# Mutating a nanobody against ribosomal protein uL23

The surface covered by the starting nanobody lay mainly on the strands and loops of its target, bacterial large ribosomal subunit protein uL23. It centred on a largely hydrophobic stretch near the N-terminus, bordered by charged side chains. Every structure and binding effect described here was predicted by computation, and none was measured.

Target sequence: MPSNRDIILQPVISEKSVRLKEQNKYVFKVDWNANSTEIGKSIEERFKTKVVKVNIIKMPGKKKSLGRYSGKTAHWKKAIVTLKKGEKIKELENI

Starting binder: EVQLVESGGGLVQPGGSLRLSCAASGFNFLVYAMSWVRQAPGKGLEWVATIVSLSGRSDYVDSVKGRFTISRDNAKKSLYLQMNSLRAEDTAVYYCAASDDFGARDREEFDYRGQGTLVTVSS

Predicted starting complex, target first:
């Protein structure tokens, strides 16, 4: 990543992600090629917080684009980010 | 009560510039990717550009690359499209649209869409 481009694309909002916030965990759509170290650092910098764990979930083949040559199927990677005890991301607490 | 209100359209000569704005309300702007889509007279809806919420990552239809710039201001809940080097083919009603799927391109994939602002490029 030679540019100053952010890796964190969007938050993920669902009933499961709302329940994960009770466990100090936040879910994001992230760049397909990002690793857990890059994701953790980007979250810490973007939201001024402390990350203790990043779990990455790839969904290969779920929206297989090989059969949809003109398709607009987005491949994205999910990251479940666990914050240090006592930390919150205030921008996401009103969801 | 979700509202997307576009503005900034008008009549402009080929080679000219316009800046479109979209004011958003009634939903959490931060959780949505924002797009511009357009509809030329007698044509279907065409996706123009999309920008994600948490980074500057954006994508454009090939015909506008290098001429149009999408941007957003999350604090003001506003979306913008700077259009330079306008061509007659850019004549369309331009719509602000929102989806939590940044891959959304077709009309049915957007959760919200505004009423549009008309851009006419004519000599």
């Amino acid at each position: 990543m030679p540019s100053n481009r952010d890796i964190i694309l969007q938050p993920v909002i669902s009933e499961k992600s709302v329940r994960l916030k009770e466990q100090n965990k936040y879910v994001f759509k992230v760049d397909w090629n990002a690793n857990s170290t890059e994701i953790g650092k980007s979250i810490e910098e973007r939201f001024k917080t402390k990350v203790v764990k990043v779990n990455i979930i790839k969904m290969p083949g779920k929206k297989k684009s090989l059969g949809r040559y003109s398709g607009k199927t987005a491949h994205w990677k999910k990251a479940i980010v666990t914050l240090k005890k006592g930390e919150k991301i205030k921008e996401l607490e009103n969801i | 009560e979700v509202q997307l209100v576009e503005s900034g359209g008008g009549l402009v000569q080929p080679g000219g510039s316009l800046r479109l704005s979209c004011a958003a309300s009634g939903f959490n702007f931060l959780v949505y990717a924002m797009s511009w889509v357009r509809q030329a007279p007698g044509k279907g809806l065409e996706w123009v550009a999309t920008i994600v919420s948490l980074s500057g990552r954006s994508d454009y239809v090939d015909s506008v690359k290098g001429r149009f710039t999408i941007s957003r201001d999350n604090a003001k809940k506003s979306l913008y499209l700077q259009m330079n080097s306008l061509r007659a083919e850019d004549t369309a009603v331009y719509y602000c649209a929102a989806s939590d799927d940044f891959g959304a391109r077709d009309r049915e994939e957007f959760d919200y869409r505004g009423q549009g602002t008309l851009v006419t490029v004519s000599s």

Residues are numbered sequentially along each chain, without an antibody numbering scheme.

At the start, binder Ser53 and Leu54 in CDR2 hydrogen-bonded backbone to backbone with target Leu9, while the Leu54 side chain nestled among target Ile8, Leu9, Gln10, Pro11, Phe28 and Phe47. CDR1 and CDR3 supplied further contacts. Each step mutated the best design so far, called the current lead.

## Step 1: Arg107→Pro

The predicted effect of Arg107→Pro was neutral for binding. Neither residue at this CDR3 position made a lasting target contact, which may explain why losing a charge and constraining the backbone mattered little. The starting design remained the current lead.

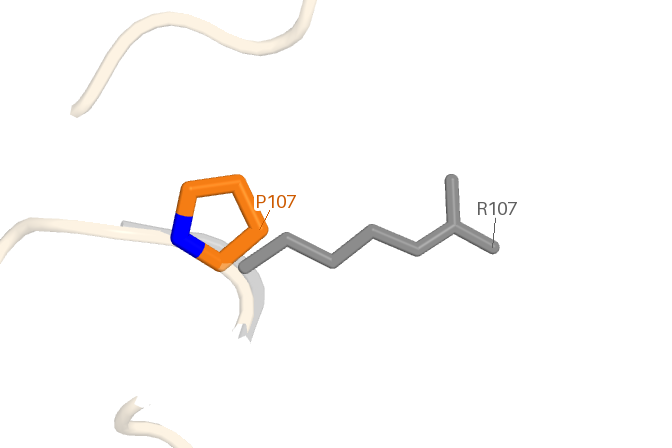
Arg107→Pro, with the old binder laid onto the new pose, the old side chain gray and the new one orange; target residues, otherwise blue, are too distant to appear. Dashes in these pictures mark polar contacts in a single prediction; the description keeps to bonds found in a majority of the models.

## Step 2: Glu108→Trp

With Glu108→Trp, the binder was predicted to rank below the current lead. Glu108 in CDR3 had no stable partner on the target, and the variant could not be placed reliably, so the contacts did not explain the loss. The mutation was set aside.

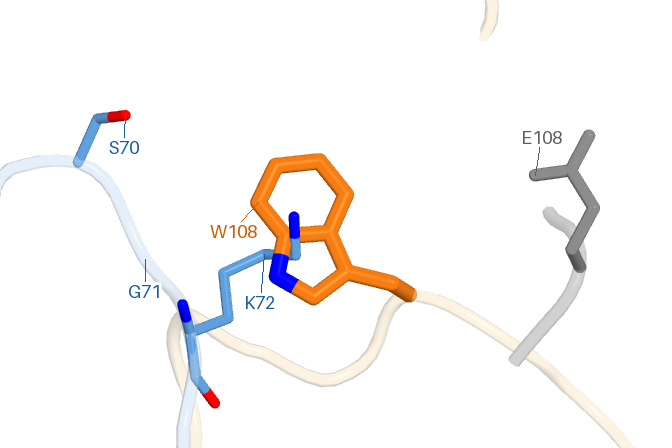
Glu108→Trp, with the variant laid onto the earlier pose beside target Ser70, Gly71 and Lys72.

## Step 3: Val52→Thr and Asp106→Glu

Against the current lead, Val52→Thr with Asp106→Glu gave weaker predicted binding. Binder Val52 had rested on target Leu9, while Asp106 in CDR3 had no regular contact. The variant's binding geometry was uncertain. Threonine swaps a methyl for a hydroxyl, which may have suited the neighbouring leucine poorly, but the mutations' effects could not be separated. Neither was kept.

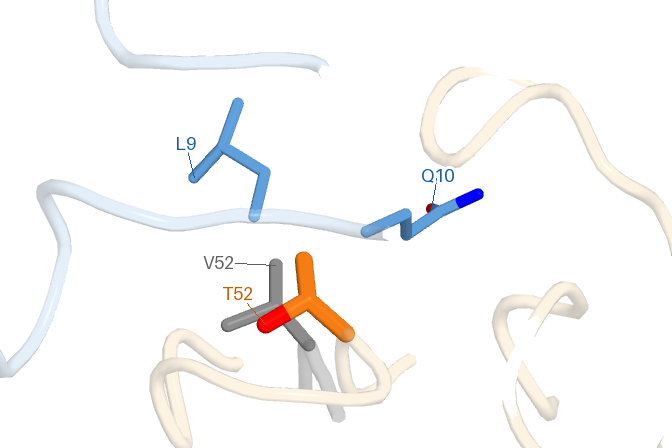
Val52→Thr beside target Leu9 and Gln10.

## Step 4: Ala33→Asn

When introduced into this binder, Ala33→Asn impaired predicted binding. Ala33 in CDR1 had only grazed target Gln10, and the variant yielded no dependable complex. A larger side chain may have lacked room there. Alanine stayed.

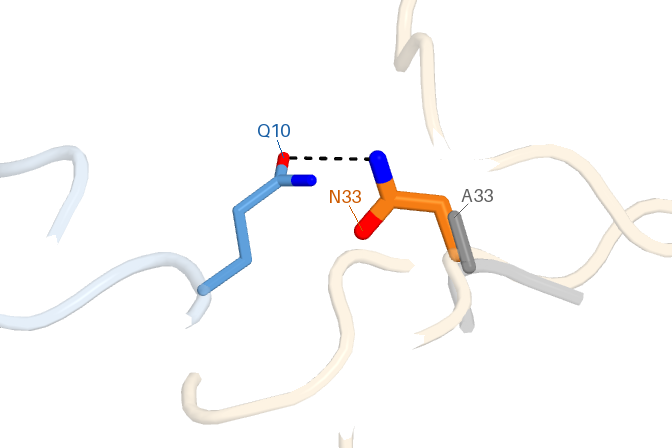
Ala33→Asn beside target Gln10.

## Step 5: Asn28→Ile and Gly56→Pro

For Asn28→Ile with Gly56→Pro, the prediction was greatly enhanced binding. In CDR1, Ile28 lay against target Ile95 as asparagine had, now pairing hydrophobic side chains. In CDR2, Pro56 met target Arg5, where glycine had made no persistent contact.

Binder Ser55 gained a hydrogen bond to the target's Ile8 backbone, binder Arg57 reached target Asp6, and binder Glu109 formed a salt bridge with target Lys64, although binder Phe102 left target Ala74. Better hydrophobic matching and a stiffer CDR2 could both have contributed. The pair was carried forward.

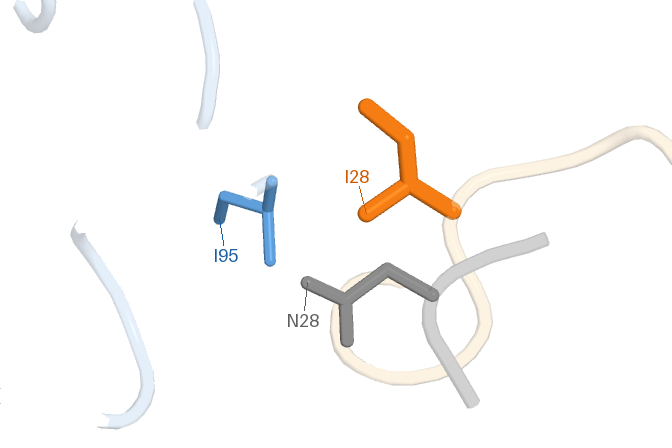
Asn28→Ile beside target Ile95.

## Step 6: Pro56→Leu

With Pro56→Leu present, the binder's hold was expected to loosen sharply. Leucine lost proline's contact with target Arg5. Binder Arg57 also came away from target Asp6 and Leu9, and the salt bridge to target Lys64 disappeared.

New contacts from binder Phe102 to target Ala74 and Trp76 did not compensate, nor did a backbone hydrogen bond between binder Ser55 and target Ile8. Proline's ring probably shaped the loop in a way leucine could not, and Pro56 stayed.

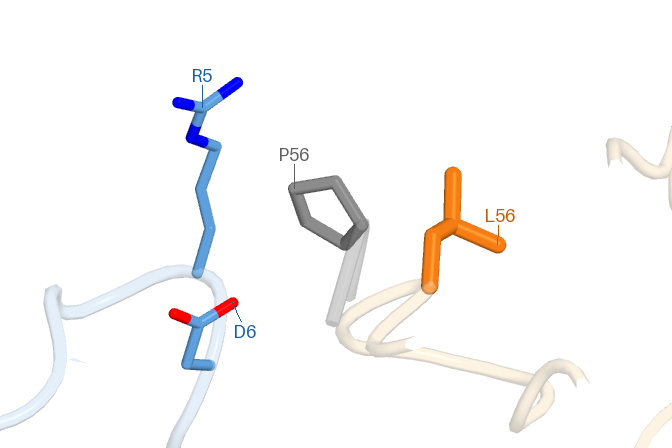
Pro56→Leu beside target Arg5 and Asp6.

## Step 7: Val31→Ile

The computed effect of Val31→Ile was neutral for binding. Both residues at this CDR1 position leaned on target Ile13 and hydrogen-bonded through their backbone to target Gln10. The extra carbon apparently added nothing useful, and the current lead was unchanged.

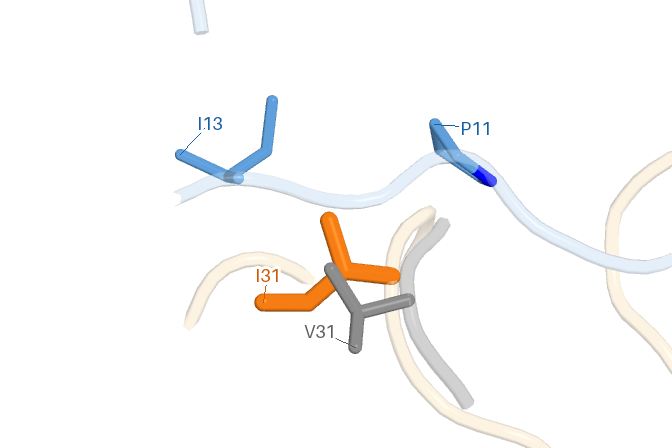
Val31→Ile beside target Pro11 and Ile13.

## Step 8: Ser53→Asn

With Ser53→Asn, the binder fell far below the current lead in predicted binding. Binder Ser53 had hydrogen-bonded to the target's Leu9 backbone through both its main chain and its hydroxyl. The variant had no trustworthy placement. With the backbones so close, the longer amide probably could not stand in for the hydroxyl. Serine was retained.

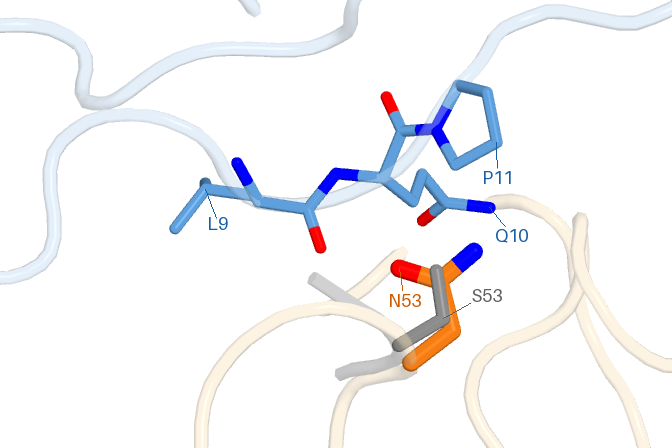
Ser53→Asn beside target Leu9, Gln10 and Pro11.

## Step 9: Ser53→Asp and Phe102→Pro

Compared with the current lead, Ser53→Asp with Phe102→Pro was modelled as a much weaker binder. Binder Ser53 had gripped target Leu9, whereas Phe102 in CDR3 had only brushed target Gln10. The new contacts could not be established. Aspartate normally cannot donate a side-chain hydrogen bond as serine does, though proline may also have distorted CDR3. Both mutations were dropped.

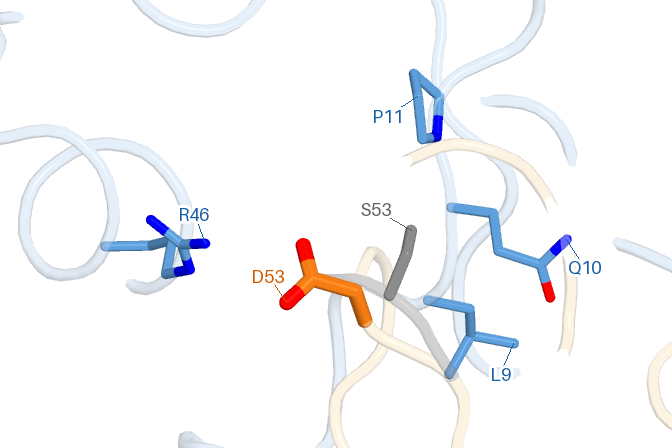
Ser53→Asp, with the variant laid onto the earlier pose beside target Leu9, Gln10, Pro11 and Arg46.

## Step 10: Pro56→Gly and Glu109→Asp

Introduced together, Pro56→Gly and Glu109→Asp severely impaired predicted binding. Glycine merely skimmed target Arg5 and Asp6, and neighbouring CDR2 residues lost contacts with target Ile8 and Asp6, although binder Ser55 found the target's Arg5 backbone. In CDR3, Asp109 lost glutamate's packing and salt bridge with target Lys64. A looser loop, a shorter acidic side chain or both could have been responsible. The current lead stood.

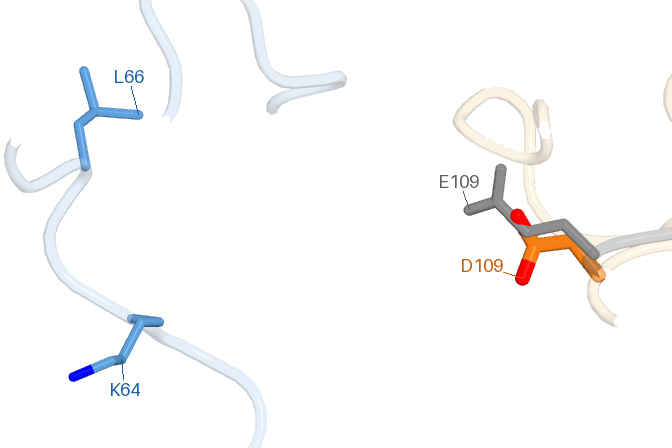
Glu109→Asp beside target Lys64 and Leu66.

## Step 11: Asp100→Ser

The predicted effect of Asp100→Ser was unfavorable for binding. The backbone of Asp100 in CDR3 had hydrogen-bonded to target Gln10 and Lys29, and serine kept only the Gln10 bond. Binder Val31, Ser53 and Ser55 also lost hydrogen bonds, while binder Val31 and Phe102 gained packing. An acid near Lys29 may have helped seat the whole interface. Aspartate stayed.

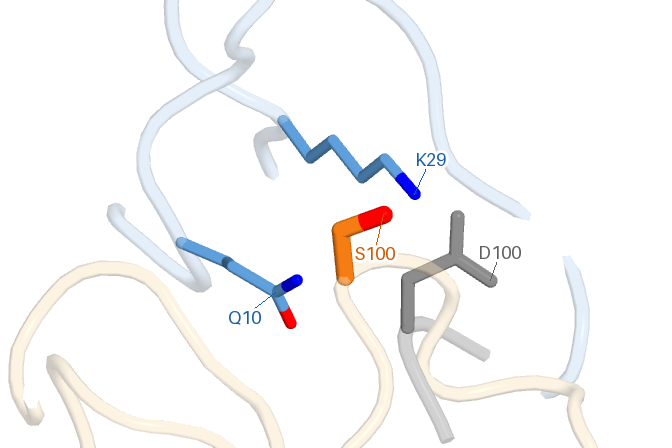
Asp100→Ser beside target Gln10 and Lys29.

## Step 12: Ala33→Tyr

With Ala33→Tyr, the binder was predicted to rank far below the current lead. Alanine had made only glancing contact with target Gln10, and no reliable arrangement emerged for tyrosine. Together with the asparagine result, this suggested a tight space suited to a small residue. The mutation was discarded.

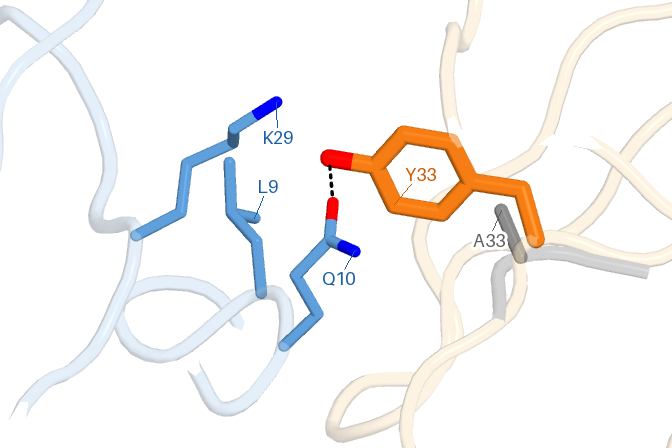
Ala33→Tyr beside target Leu9, Gln10 and Lys29.

## Step 13: Val52→Ala and Glu108→Trp

Against the current lead, Val52→Ala with Glu108→Trp gave stronger predicted binding. Binder Ala52 preserved valine's contact with target Leu9. Binder Trp108 lay against target Lys64 and Thr73, where glutamate had found no steady partner; a broad aromatic ring suits lysine's hydrocarbon stem. Binder Asp100 gained a salt bridge with target Lys29, while binder Glu109 lost its bridge to target Lys64 and binder Val31 its hydrogen bond to target Gln10.

Glu108→Trp alone had been unfavorable in step 2, so its effect apparently depended on context, perhaps on Ala52 or the mutations from step 5. Both new mutations entered the current lead.

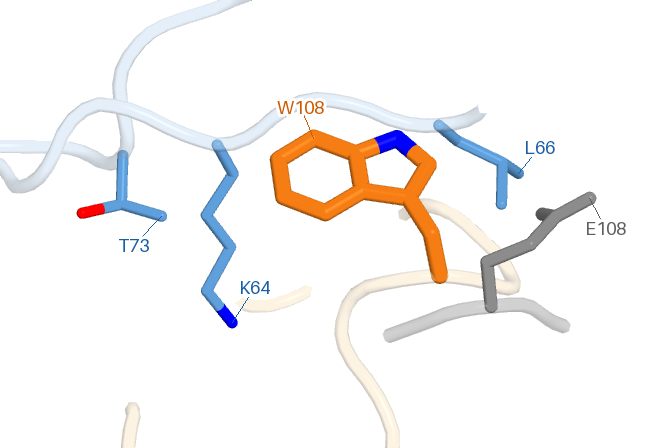
Glu108→Trp beside target Lys64, Leu66 and Thr73.

## Step 14: Leu54→Tyr and Trp108→Phe

With Leu54→Tyr and Trp108→Phe in place, the binder's hold was expected to loosen greatly. Binder Leu54 had occupied the hydrophobic patch around target Phe28 and Phe47, and binder Trp108 had covered target Lys64 and Thr73. Where the variant sat was unclear. Tyrosine may have been too bulky and polar, or phenylalanine too small. Neither was adopted.

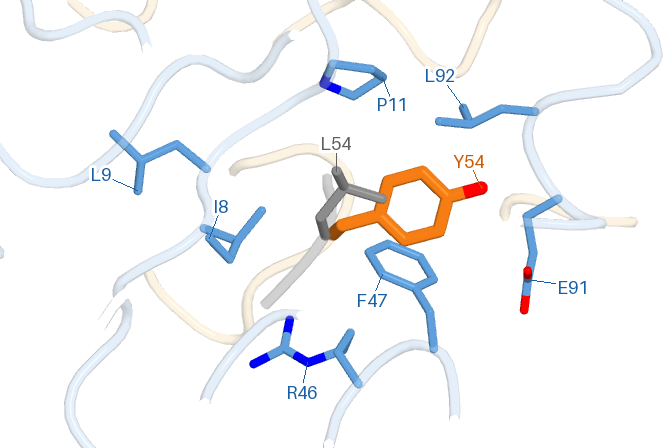
Leu54→Tyr among target Ile8, Leu9, Pro11, Arg46, Phe47, Glu91 and Leu92.

## Step 15: Ser55→Ile and Trp108→Lys

The computed effect of Ser55→Ile with Trp108→Lys was highly unfavorable for binding. Binder Ser55 had touched target Asp6 and hydrogen-bonded to the target's Ile8 backbone, a bond isoleucine's side chain cannot make. Lysine replaced the ring beside target Lys64 with a potentially repulsive charge. Either could have hurt, but no convincing complex was available to examine. The current lead remained.

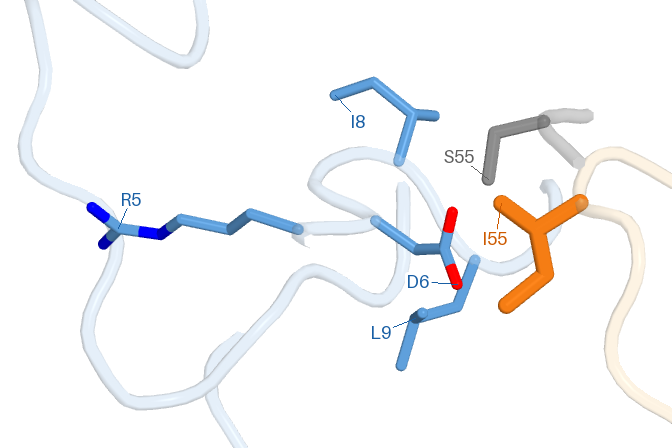
Ser55→Ile beside target Arg5, Asp6, Ile8 and Leu9.

## Step 16: Asp101→Asn

When introduced into this binder, Asp101→Asn improved predicted binding. Asp101 in CDR3 had only lightly met target Gln10, Lys29 and Thr73, whereas asparagine hydrogen-bonded to the target's Ala74 backbone. The amide is similar in size but can donate a hydrogen bond, a plausible source of the gain. Binder Leu30 also settled against target Pro11. The mutation was carried forward.

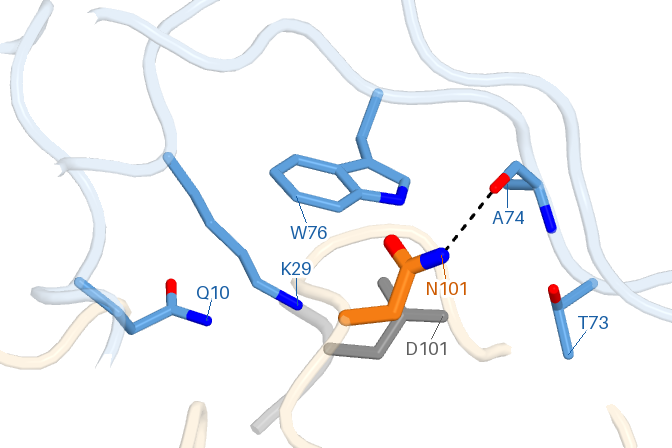
Asp101→Asn among target Gln10, Lys29, Thr73, Ala74 and Trp76.

## Step 17: Ser55→Ala

For Ser55→Ala, the prediction was greatly reduced binding. Alanine still touched target Asp6 but lost the hydrogen bond to the target's Ile8 backbone, and the restored bond between binder Val31 and target Gln10 did not make up for it. Since only a hydroxyl was removed, that group appeared important. Serine stayed.

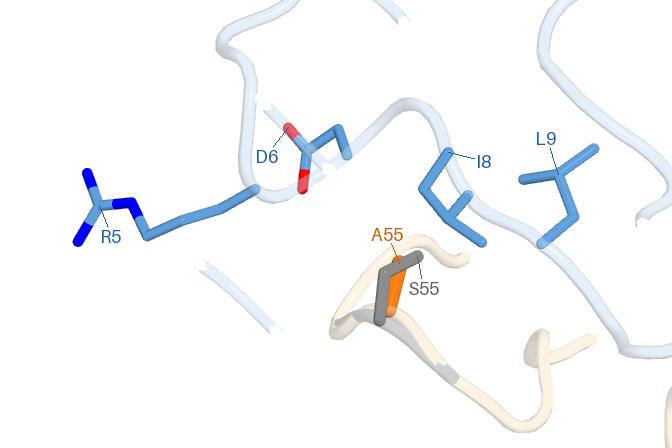
Ser55→Ala beside target Arg5, Asp6, Ile8 and Leu9.

## Step 18: Asp100→Trp

With Asp100→Trp present, the binder's hold was expected to become far looser. Tryptophan kept the backbone hydrogen bonds to target Gln10 and Lys29 and added packing against target Trp76, and binder Val31 regained its Gln10 bond. However, the salt bridge to Lys29 was gone. As with serine here, extra packing seemed a poor exchange for the acid. The mutation was not kept.

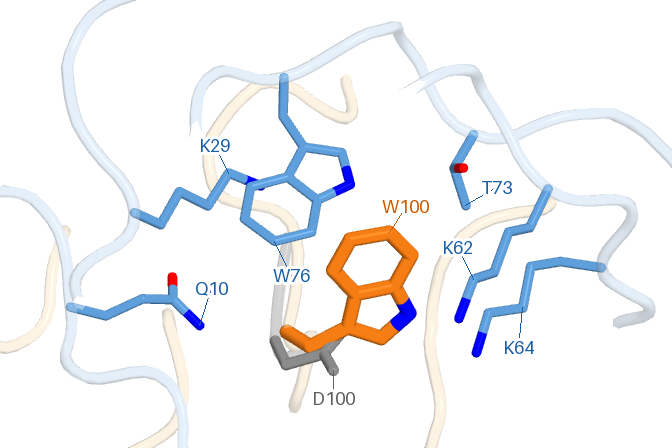
Asp100→Trp among target Gln10, Lys29, Lys62, Lys64, Thr73 and Trp76.

## The design with Asn28→Ile, Val52→Ala, Gly56→Pro, Asp101→Asn and Glu108→Trp

The best design was the one from step 16. It was predicted to bind far better than the starting binder, and its interface was modelled with confidence.

Final binder: EVQLVESGGGLVQPGGSLRLSCAASGFIFLVYAMSWVRQAPGKGLEWVATIASLSPRSDYVDSVKGRFTISRDNAKKSLYLQMNSLRAEDTAVYYCAASDNFGARDRWEFDYRGQGTLVTVSS

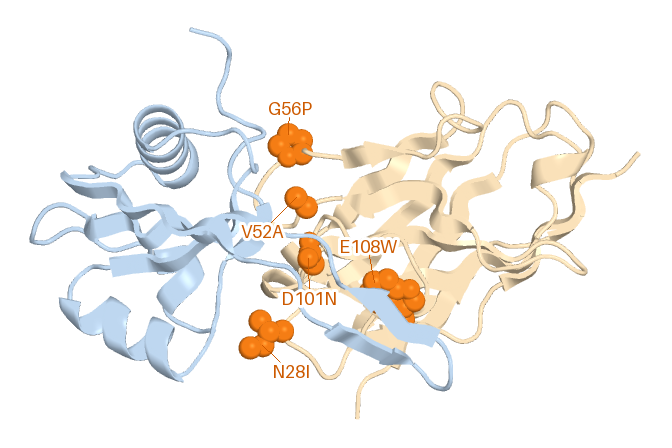
The whole final complex, with the target pale blue, the binder pale orange and side chains that differ from the start as orange spheres.

## What this target wants from a binder

The predictions favored a CDR2 fitted closely to the target's Ile8 and Leu9 backbone. That meant small hydroxyl side chains at binder positions 53 and 55, leucine at 54 for the hydrophobic patch, and a compact nonpolar residue at 52. Proline was preferred at 56, probably for loop shape, since its contact with target Arg5 did not persist in the final complex.

In CDR3, they favored an acid at 100 facing target Lys29 and a neutral amide at 101 for the target's Ala74 backbone. Binder Trp108 ultimately spread across target Lys64 and Ser70 through Thr73, with binder Asp111 forming a salt bridge to Lys64, but the tryptophan was favored only alongside other mutations. In CDR1, the preferred design set hydrophobic residues at 28, 30 and 31 against target Ile95, Pro11 and Ile13, respectively.

The predictions argued against enlarging binder Ala33, replacing Ser53, Ser55 or Pro56, and giving up the charge at Asp100, even where a substitution brought new packing.